A tyrosine on a helix, with an isoleucine, an arginine and a short stretch of β-strand nearby, marked the site studied on this eukaryotic carbohydrate kinase FGGY N-terminal domain-containing protein. The binder was a nanobody, numbered sequentially along its chain. All structures and binding outcomes described here were computed rather than measured.

Target sequence: MVGRSSLPDGALFLGLDSSTQSVKATVLSNELIIVASETVNFDSELPHYKTEGGVYRDPTDDGRIYSPTIMWVEALELLLEKLKPKINFSKVVAVSGSGQQHGSVYWKKGGQAVLSSLDPGKSLASQLKDAFSTMDSPIWMDSSTTKQCREIENAVGGALELSKLTGSRAYERFTGPQIRKIYQTAPHIYENTERISLVSSFMASILAGCYASIDETDGAGMNLMDINKRTWSKAVLEVHPLSV

Starting nanobody: QVQLVESGGGVVQPGRSLRLSCAASGSDSIEIIMGWYRQAPGKQRELVASIEVDTGDTNYADSVKGRFTISRDNSKNTMYLQMNSLKPEDTAVYYCYADVFEADSFGDLEHHLYWGQGTQVTVSS

Co-folded model of the target and the binder:
């Protein structure tokens, strides 16, 4: 991109929607017309992870449901590969996430530095393997935190106070018990975690090369401003197919 | 941002009691652990007591076990330290702390450790 201070002609907006089973990218023109769409299904397109519905169910810890964090990294890279013949990535000016929340990503201390130094000559998975305090990302359906949910209800004064906490955002409802379980069972992971991202915010952060978030409060302008303050990650914008 | 406001410090005679309070305020935070550290003149800051916000589970330094009790009023987001049988060795500045995950304006959670300004406790005749 040669010396432009404004948005390029034909600006594109990339929307990421994630679920337990898949991630979808939708690319919009500045007139909000869909110009490309792609999906990665975890089970069928990343079968080496051997997930069922995008998750693992722990038979020794009833109700524990989690996904491999690195699978989402590979899924993002595959999604970009599928988009490559359809769009000009140099025209993408903003990334946002929307849709259902299904899990959380635990960035370890130093994760921001890894994001800011991504090398376009290496795969995202190889560069991000050491950026997380745990690779076992808890999922929305994880009922192993039932004890922690009950403890939170009791601590905050019952069902009315809990509805105030859980009714604003889905991540608040599930992230609190998940954090508590990590604190109780793996305190070194807890202490080494500097940031917890929603899956969609996590994927946007990789594309931005810095921590980012997704905001539904008329957020296109806010998301654009946050991303425009930060240089697009060259590693992501010059994505090559995973080769191994 | 979480703000911590301590109160209840003062000067007391040995063997007497004092109750410290720490009110936490702020939006979009999940407090995981709260507690008290103290720092006597010329010494390093040391843990006194902590409480896990969700369960009420407590932890105490050996030097205060049986004399101090940490508790939390869940409805007021306020933590207390009841200090009984005070000794001259308990003289210190007492700091409230909170270990939290704080939501940013974009919906992610950041891990923070917050400290109060400190309250002086002096045990002398």
């Amino acid at each position: 991109m040669v010396g432009r201070s404004s948005l390029p002609d034909g600006a594109l907006f990339l929307g990421l929607d994630s679920s337990t089973q898949s991630v979808k990218a939708t690319v919009l023109s500045n007139e909000l017309i869909i110009v490309a769409s792609e999906t990665v299904n975890f089970d069928s397109e990343l079968p080496h992870y051997k997930t069922e519905g995008g998750v693992y169910r722990d038979p020794t810890d009833d109700g524990r449901i989690y996904s491999p964090t690195i699978m989402w990294v590979e899924a993002l890279e595959l999604l970009l590969e599928k988009l490559k013949p359809k769009i000009n990535f140099s025209k993408v000016v903003a990334v946002s996430g929307s849709g259902q929340q299904h899990g959380s990503v635990y960035w370890k201390k130093g994760g921001q530095a890894v994001l800011s130094s991504l090398d376009p000559g290496k795969s995202l998975a190889s560069q991000l393997k050491d950026a997380f305090s745990t690779m076992d990302s808890p999922i929305w359906m994880d009922s192993s935190t039932t004890k922690q949910c009950r403890e939170i209800e009791n601590a905050v004064g019952g069902a009315l106070e809990l509805s105030k906490l859980t009714g604003s955002r889905a991540y608040e409802r599930f992230t609190g018990p998940q954090i508590r379980k990590i604190y109780q069972t793996a305190p070194h992971i807890y202490e080494n975690t500097e940031r917890i991202s929603l899956v969609s915010s996590f994927m946007a952060s990789i594309l931005a090369g810095c921590y980012a978030s997704i905001d539904e409060t008329d957020g296109a302008g806010m998301n654009l401003m946050d991303i425009n303050k930060r240089t697009w990650s060259k590693a992501v914008l010059e994505v090559h197919p995973l080769s191994v | 941002q979480v703000q911590l406001v301590e109160s209840g410090g003062g000067v007391v005679q040995p063997g007497r009691s004092l109750r410290l309070s720490c009110a936490a305020s702020g939006s979009d935070s999940i407090e995981i652990i709260m507690g008290w550290y103290r720092q006597a003149p010329g010494k390093q800051r040391e843990l006194v007591a902590s409480i896990e916000v969700d369960t009420g589970d407590t932890n105490y330094a050996d030097s205060v076990k049986g004399r101090f009790t940490i508790s939390r009023d869940n409805s007021k987001n306020t933590m207390y330290l009841q200090m009984n049988s005070l000794k001259p060795e308990d003289t210190a500045v007492y700091y409230c702390y909170a270990d939290v995950f704080e939501a940013d304006s974009f919906g992610d959670l950041e891990h923070h450790l917050y400290w109060g300004q400190g309250t002086q406790v002096t045990v002398s005749s």

In the starting model, that tyrosine, the target's Tyr190, met the binder's Ile32 in CDR1 and Asp99, Phe101 and His111 in CDR3. Further CDR3 residues lay along the strand at the target's Arg195, while CDR2 reached Arg180 and Tyr183.

## Trial 1: S29A and A103I

With S29A and A103I included, the binder was predicted to outbind the starting design. Position 29 in CDR1 had no stable contact before or after. In CDR3, Ile103 reached the target's Tyr171, which alanine had not, so added nonpolar contact was a plausible cause. Both mutations were kept.

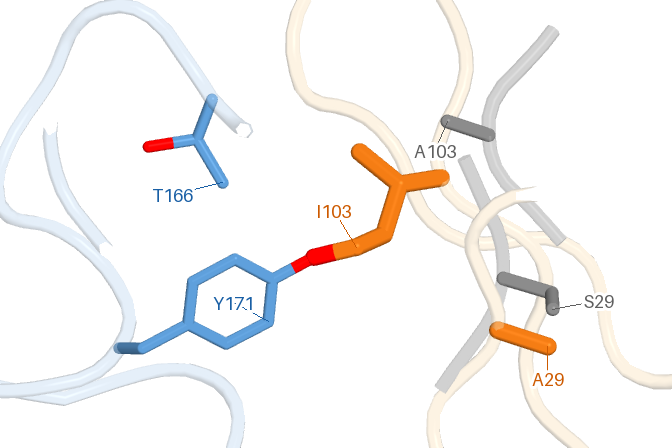
A103I and S29A near the target's Thr166 and Tyr171, with old side chains gray, new ones orange and target residues blue. These views use one predicted model apiece and draw its polar contacts as dashes; the text follows the consensus of the predictions, so the two can differ.

## Trial 2: I32K, D99N, F106Y and L109T

Modeled together, I32K, D99N, F106Y and L109T appeared to impair binding severely, and no reliable pose emerged. Ile32 had rested against the target's Ile179, Arg180, Tyr183 and Tyr190, where lysine may have been repelled by the arginine. However, Asp99, hydrogen-bonded to Tyr190, and two other contact residues changed too, so the cause remained open.

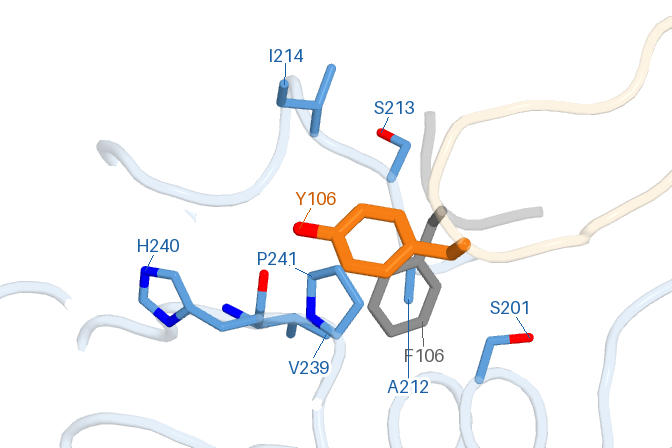
F106Y laid onto the earlier pose, near the target's Ala212 and Ser213.

## Trial 3: D28F, E31M and H111R

D28F, E31M and H111R left the nanobody a weaker predicted binder than the best design so far. Phe28 found the target's Leu165, but position 31 lost its backbone hydrogen bond to Arg180. Arg111 kept histidine's backbone bond to Glu194 while bringing positive charge near the target's Lys109, a possible penalty.

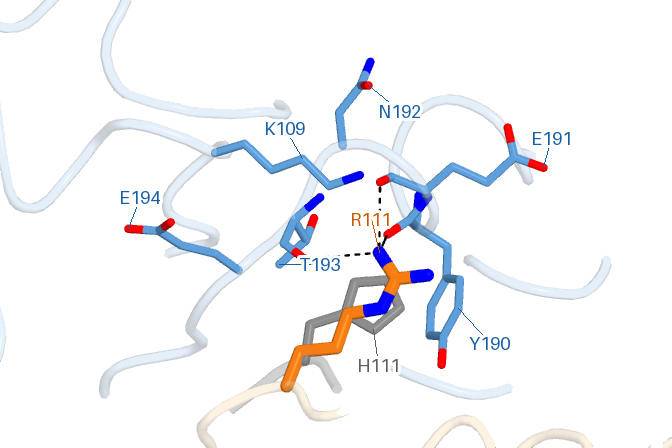
H111R among the target's Lys109, Tyr190, Glu191 and Glu194.

## Trial 4: D54A, F101W and F106W

With D54A, F101W and F106W, the binder was predicted to bind more tightly. Ala54 in CDR2 traded a salt bridge with the target's Arg180 for packing against Glu151, Ile152 and Arg180. Trp101 retained phenylalanine's contacts, added Arg195 and hydrogen-bonded to Tyr190, which a phenyl ring cannot do. Trp106 kept Ala212 and exchanged Ser213 for Ser201 and Ala204. The larger rings may have outweighed the lost salt bridge, and all three mutations were carried forward.

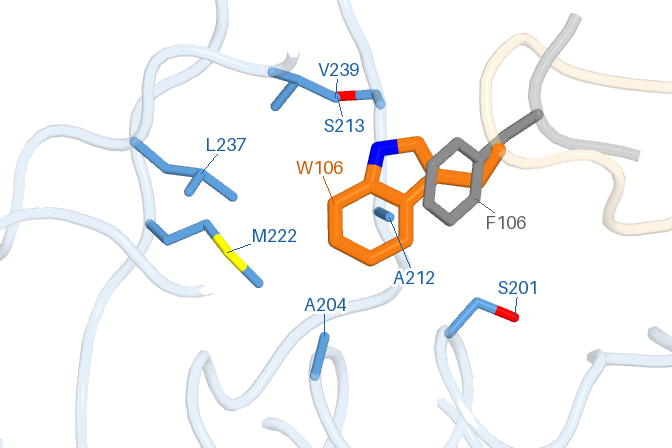
F106W beside the target's Ser201, Ala204, Ala212 and Ser213.

## Trial 5: D108S and L109R

The D108S and L109R variant was predicted to bind far worse and had no dependable pose. Asp108 had formed a salt bridge with the target's Arg195 and hydrogen bonds to Ser197, Ser201 and the Leu198 backbone. Leu109 had lain against Thr175, its backbone paired with Ile196. Removing the acid and adding a positive charge near Arg195 probably undermined this arrangement.

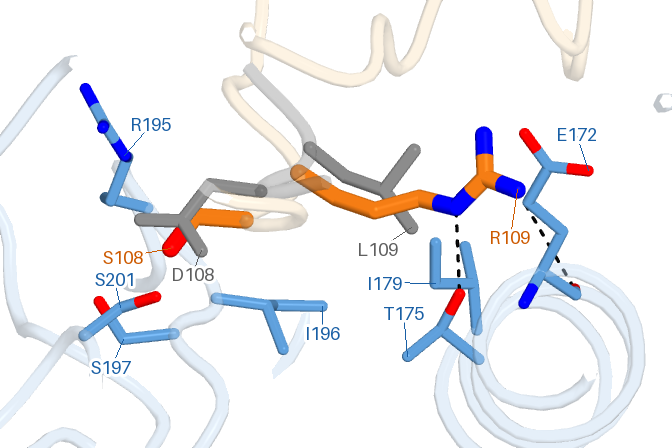
D108S and L109R with the target's Thr175, Arg195, Ile196 and Ser197.

## Trial 6: D28F, A29F, W101F and W106F

Put simply, D28F, A29F, W101F and W106F made the modeled binder stick less tightly. The new CDR1 rings found almost nothing to touch. Phe101 lacked the hydrogen bond to the target's Tyr190, and Phe106 gave up Ser201 and Ala204, consistent with at least one tryptophan having contributed earlier.

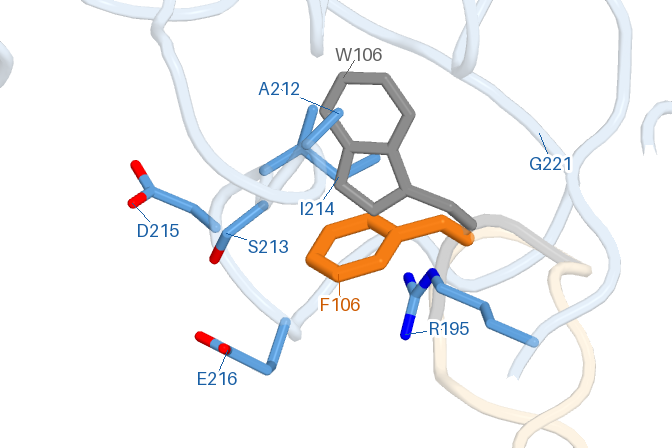
W106F near the target's Ala212, Ser213 and Ile214.

## Trial 7: I32Y and D99S

When it carried I32Y and D99S, the binder was predicted to fall far short of the best design so far. Ser99 still hydrogen-bonded to the target's Tyr190, but the pose shifted and Tyr32 held none of isoleucine's contacts. The ring may have been too bulky, or the charge at position 99 may have mattered.

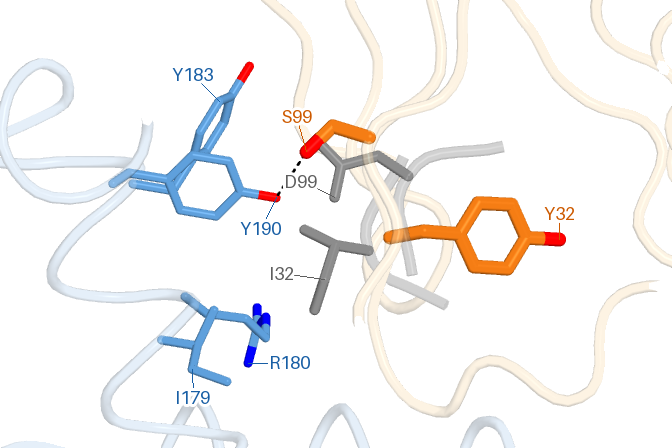
I32Y and D99S with the target's Ile179, Arg180, Tyr183 and Tyr190.

## Trial 8: I103D and W106F

In the model, I103D and W106F appeared to impair binding. Neither isoleucine nor aspartate at 103 had a lasting contact in this comparison. Phe106 again left the target's Ser201 and Ala204, lying instead along Ala212 to Ile214, although its share of the loss was not isolated.

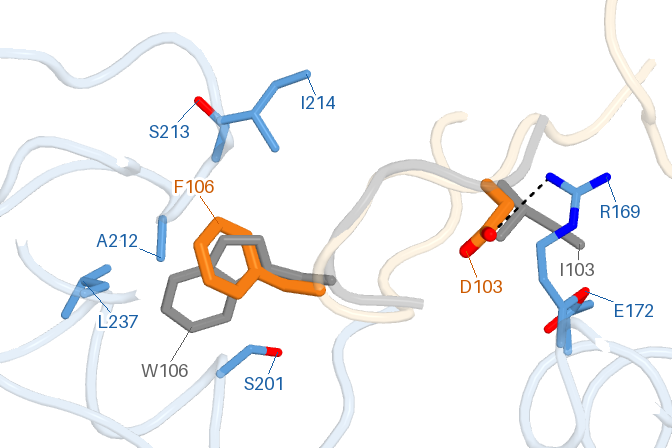
W106F and I103D with the target's Glu172, Ser201 and Ala212.

## Trial 9: E52Q and D108E

E52Q and D108E produced a weaker predicted binder. In CDR2, Gln52 removed a like charge near the target's Glu151 but lost a hydrogen bond to Gln184. Glu108 preserved the Arg195 salt bridge and both serine hydrogen bonds, yet missed the Leu198 backbone, suggesting that side-chain length mattered as well as charge.

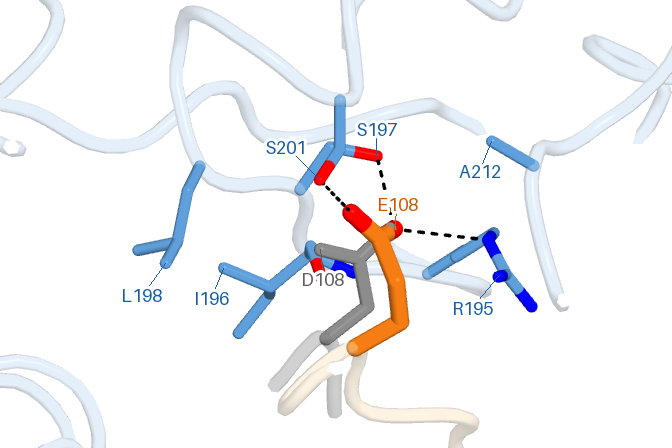
D108E beside the target's Arg195, Ser197, Leu198 and Ser201.

## Trial 10: D28F, E31F, T55N and D108Y

With D28F, E31F, T55N and D108Y, the binder appeared in the model to bind less tightly. Positions 31 and 55 kept their contacts, and Phe28 reached the target's Val244 in a shifted pose. Tyr108 packed broadly and hydrogen-bonded to Ser205, but this apparently did not replace aspartate's salt bridge and hydrogen bonds.

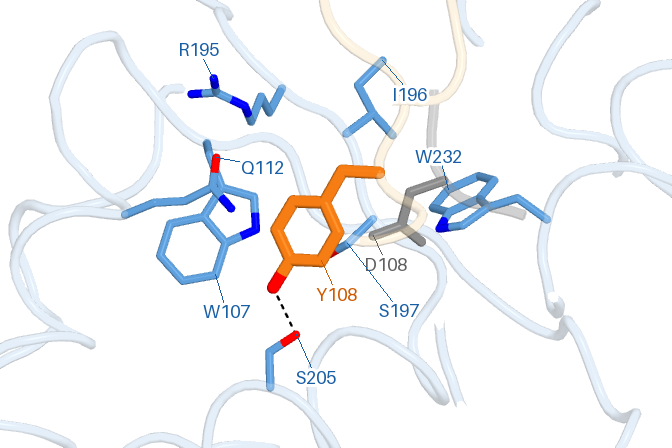
D108Y near the target's Trp107, Arg195 and Ser205, with the old binder laid onto the new pose.

## Trial 11: E52D and E110I

The E52D and E110I variant was predicted to bind better. Glu52 had touched the target's Tyr183 and Gln184 but sat close to the acidic Glu151, whereas the shorter Asp52 formed a salt bridge with Arg180. Ile110 exchanged glutamate's salt bridge with Arg195 for packing against it, perhaps affordable because the binder's Asp104 and Asp108 also paired with that arginine. Both mutations were retained.

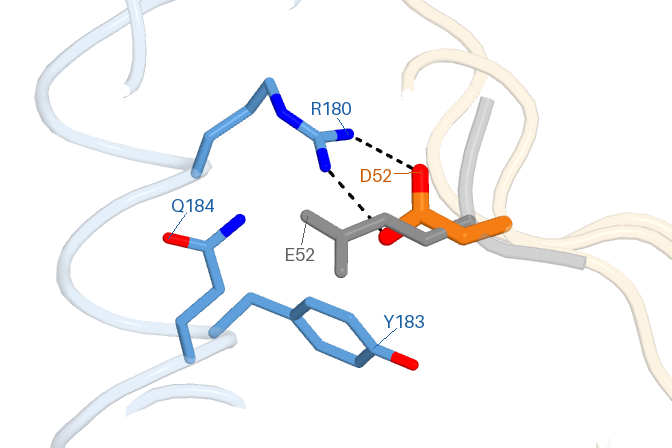
E52D with the target's Arg180, Tyr183 and Gln184.

## Trial 12: D28Y, I30L, E31M and I33V

Together, D28Y, I30L, E31M and I33V made the modeled binder stick more tightly. The pose shifted, and Leu30 settled against the target's Ile179, where isoleucine had only grazed Gly176. Tyr28 brushed Leu162 and Ser163, Met31 had no stable partner, and Val33 loosened its hold on Tyr183. Leu30 offered the likeliest explanation, though several contacts elsewhere were lost. All four CDR1 mutations were kept.

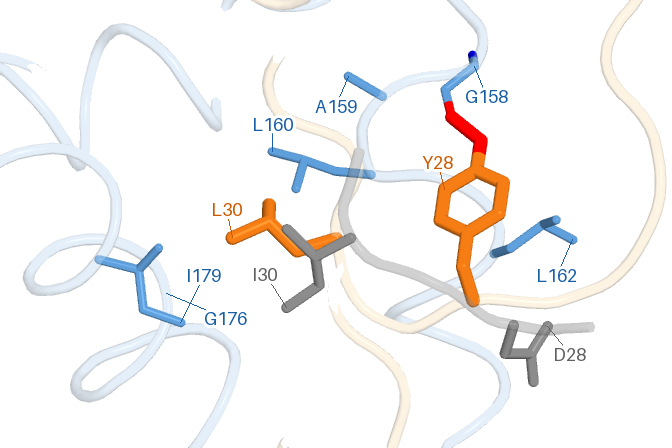
D28Y and I30L near the target's Leu162, Gly176 and Ile179.

## Trial 13: G26I, D99W, W101N and I110D

With G26I, D99W, W101N and I110D included, the binder was predicted to underperform the best design so far by a wide margin, and it could not be placed reliably. Gly26 had made no contact, and Ile110 had touched the target's Arg195. Asp99 and Trp101 had both packed against and hydrogen-bonded to Tyr190, so exchanging small for large and large for small probably spoiled that fit.

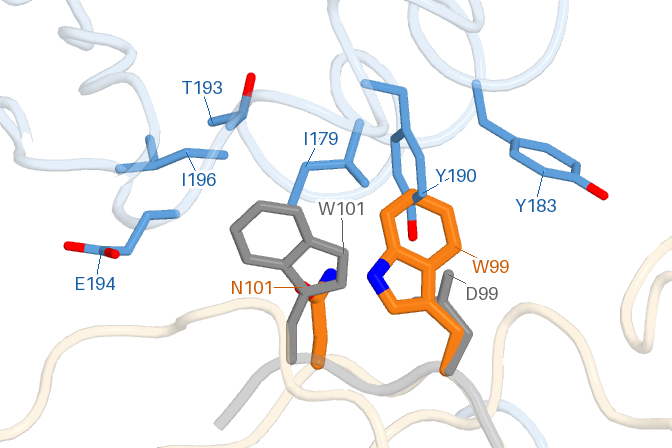
W101N and D99W laid onto the earlier pose, near the target's Ile179, Tyr190 and Ile196.

## Trial 14: L30M, I32T and W106Q

Modeled jointly, L30M, I32T and W106Q appeared to leave binding about the same. Met30 extended from the target's Ile179 to Leu160, Gly176 and Arg180. Thr32 lost Ile179 and Tyr183 but hydrogen-bonded to Tyr190. Trp106 had only skimmed the target in this pose, as did glutamine. Gains and losses may have cancelled, and the mutations were not adopted.

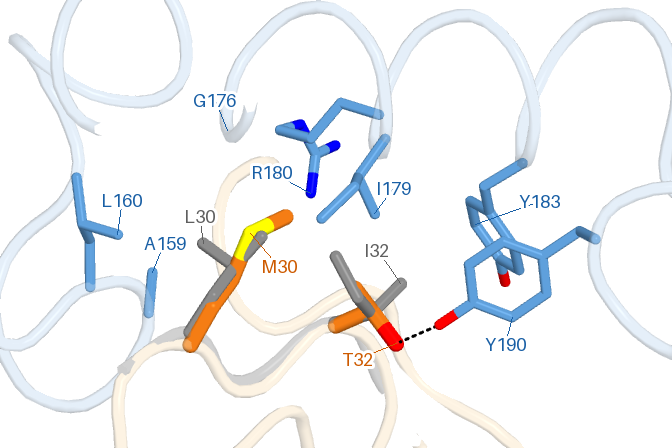
L30M and I32T with the target's Leu160, Ile179 and Tyr190.

## Trial 15: A29T, I32E and D99E

A29T, I32E and D99E left a much weaker predicted binder. The pose shifted, with Thr29 touching the target's Tyr171 and Glu32 forming a salt bridge with Arg180. However, positions 30 and 32 both lost Ile179, and Glu99 no longer hydrogen-bonded to Tyr190. The new charge pair apparently could not compensate.

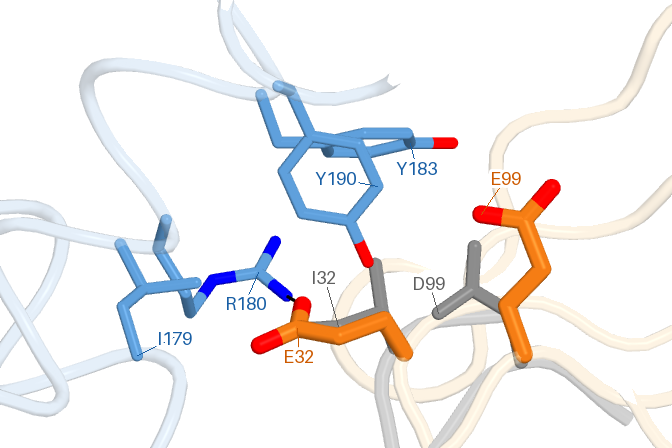
I32E and D99E with the target's Ile179, Arg180 and Tyr190.

## What the predictions favored

The best design overall came from trial 12 and combined the mutations of trials 1, 4, 11 and 12. It was predicted to bind far better than the start, with a confidently modeled interface.

Final nanobody: QVQLVESGGGVVQPGRSLRLSCAASGSYALMIVMGWYRQAPGKQRELVASIDVATGDTNYADSVKGRFTISRDNSKNTMYLQMNSLKPEDTAVYYCYADVWEIDSWGDLIHHLYWGQGTQVTVSS

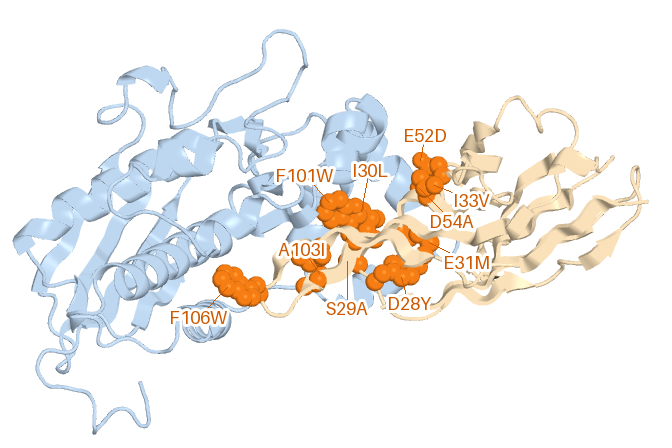
The final complex, with the target pale blue, the binder pale orange and side chains that differ from the start as orange spheres.

Because mutations always came in groups, preferences at single positions remained inferences. Around the target's Ile179 and Tyr190, the predictions favored aliphatic binder residues at 30 and 32, with threonine tolerated at 32 alongside Met30. They also favored Trp101, which both packed and hydrogen-bonded, and retention of Asp99 and His111. Along the strand, they favored Asp108 against the target's Arg195, Ser197 and Ser201, flanked by nonpolar Leu109 and Ile110. A short acid at binder position 52 suited the target's Arg180, and Ile103 suited Tyr171. Tryptophan at 106 fared better than phenylalanine but seemed dispensable in the final pose.

The predictions disfavored every variant that replaced the binder's Asp99 or Asp108, even with glutamate. Charged or aromatic residues at 32 also accompanied large predicted losses, though always together with a change at 99. Arginine at 109 or 111, near the target's own positive charges, likewise appeared best avoided.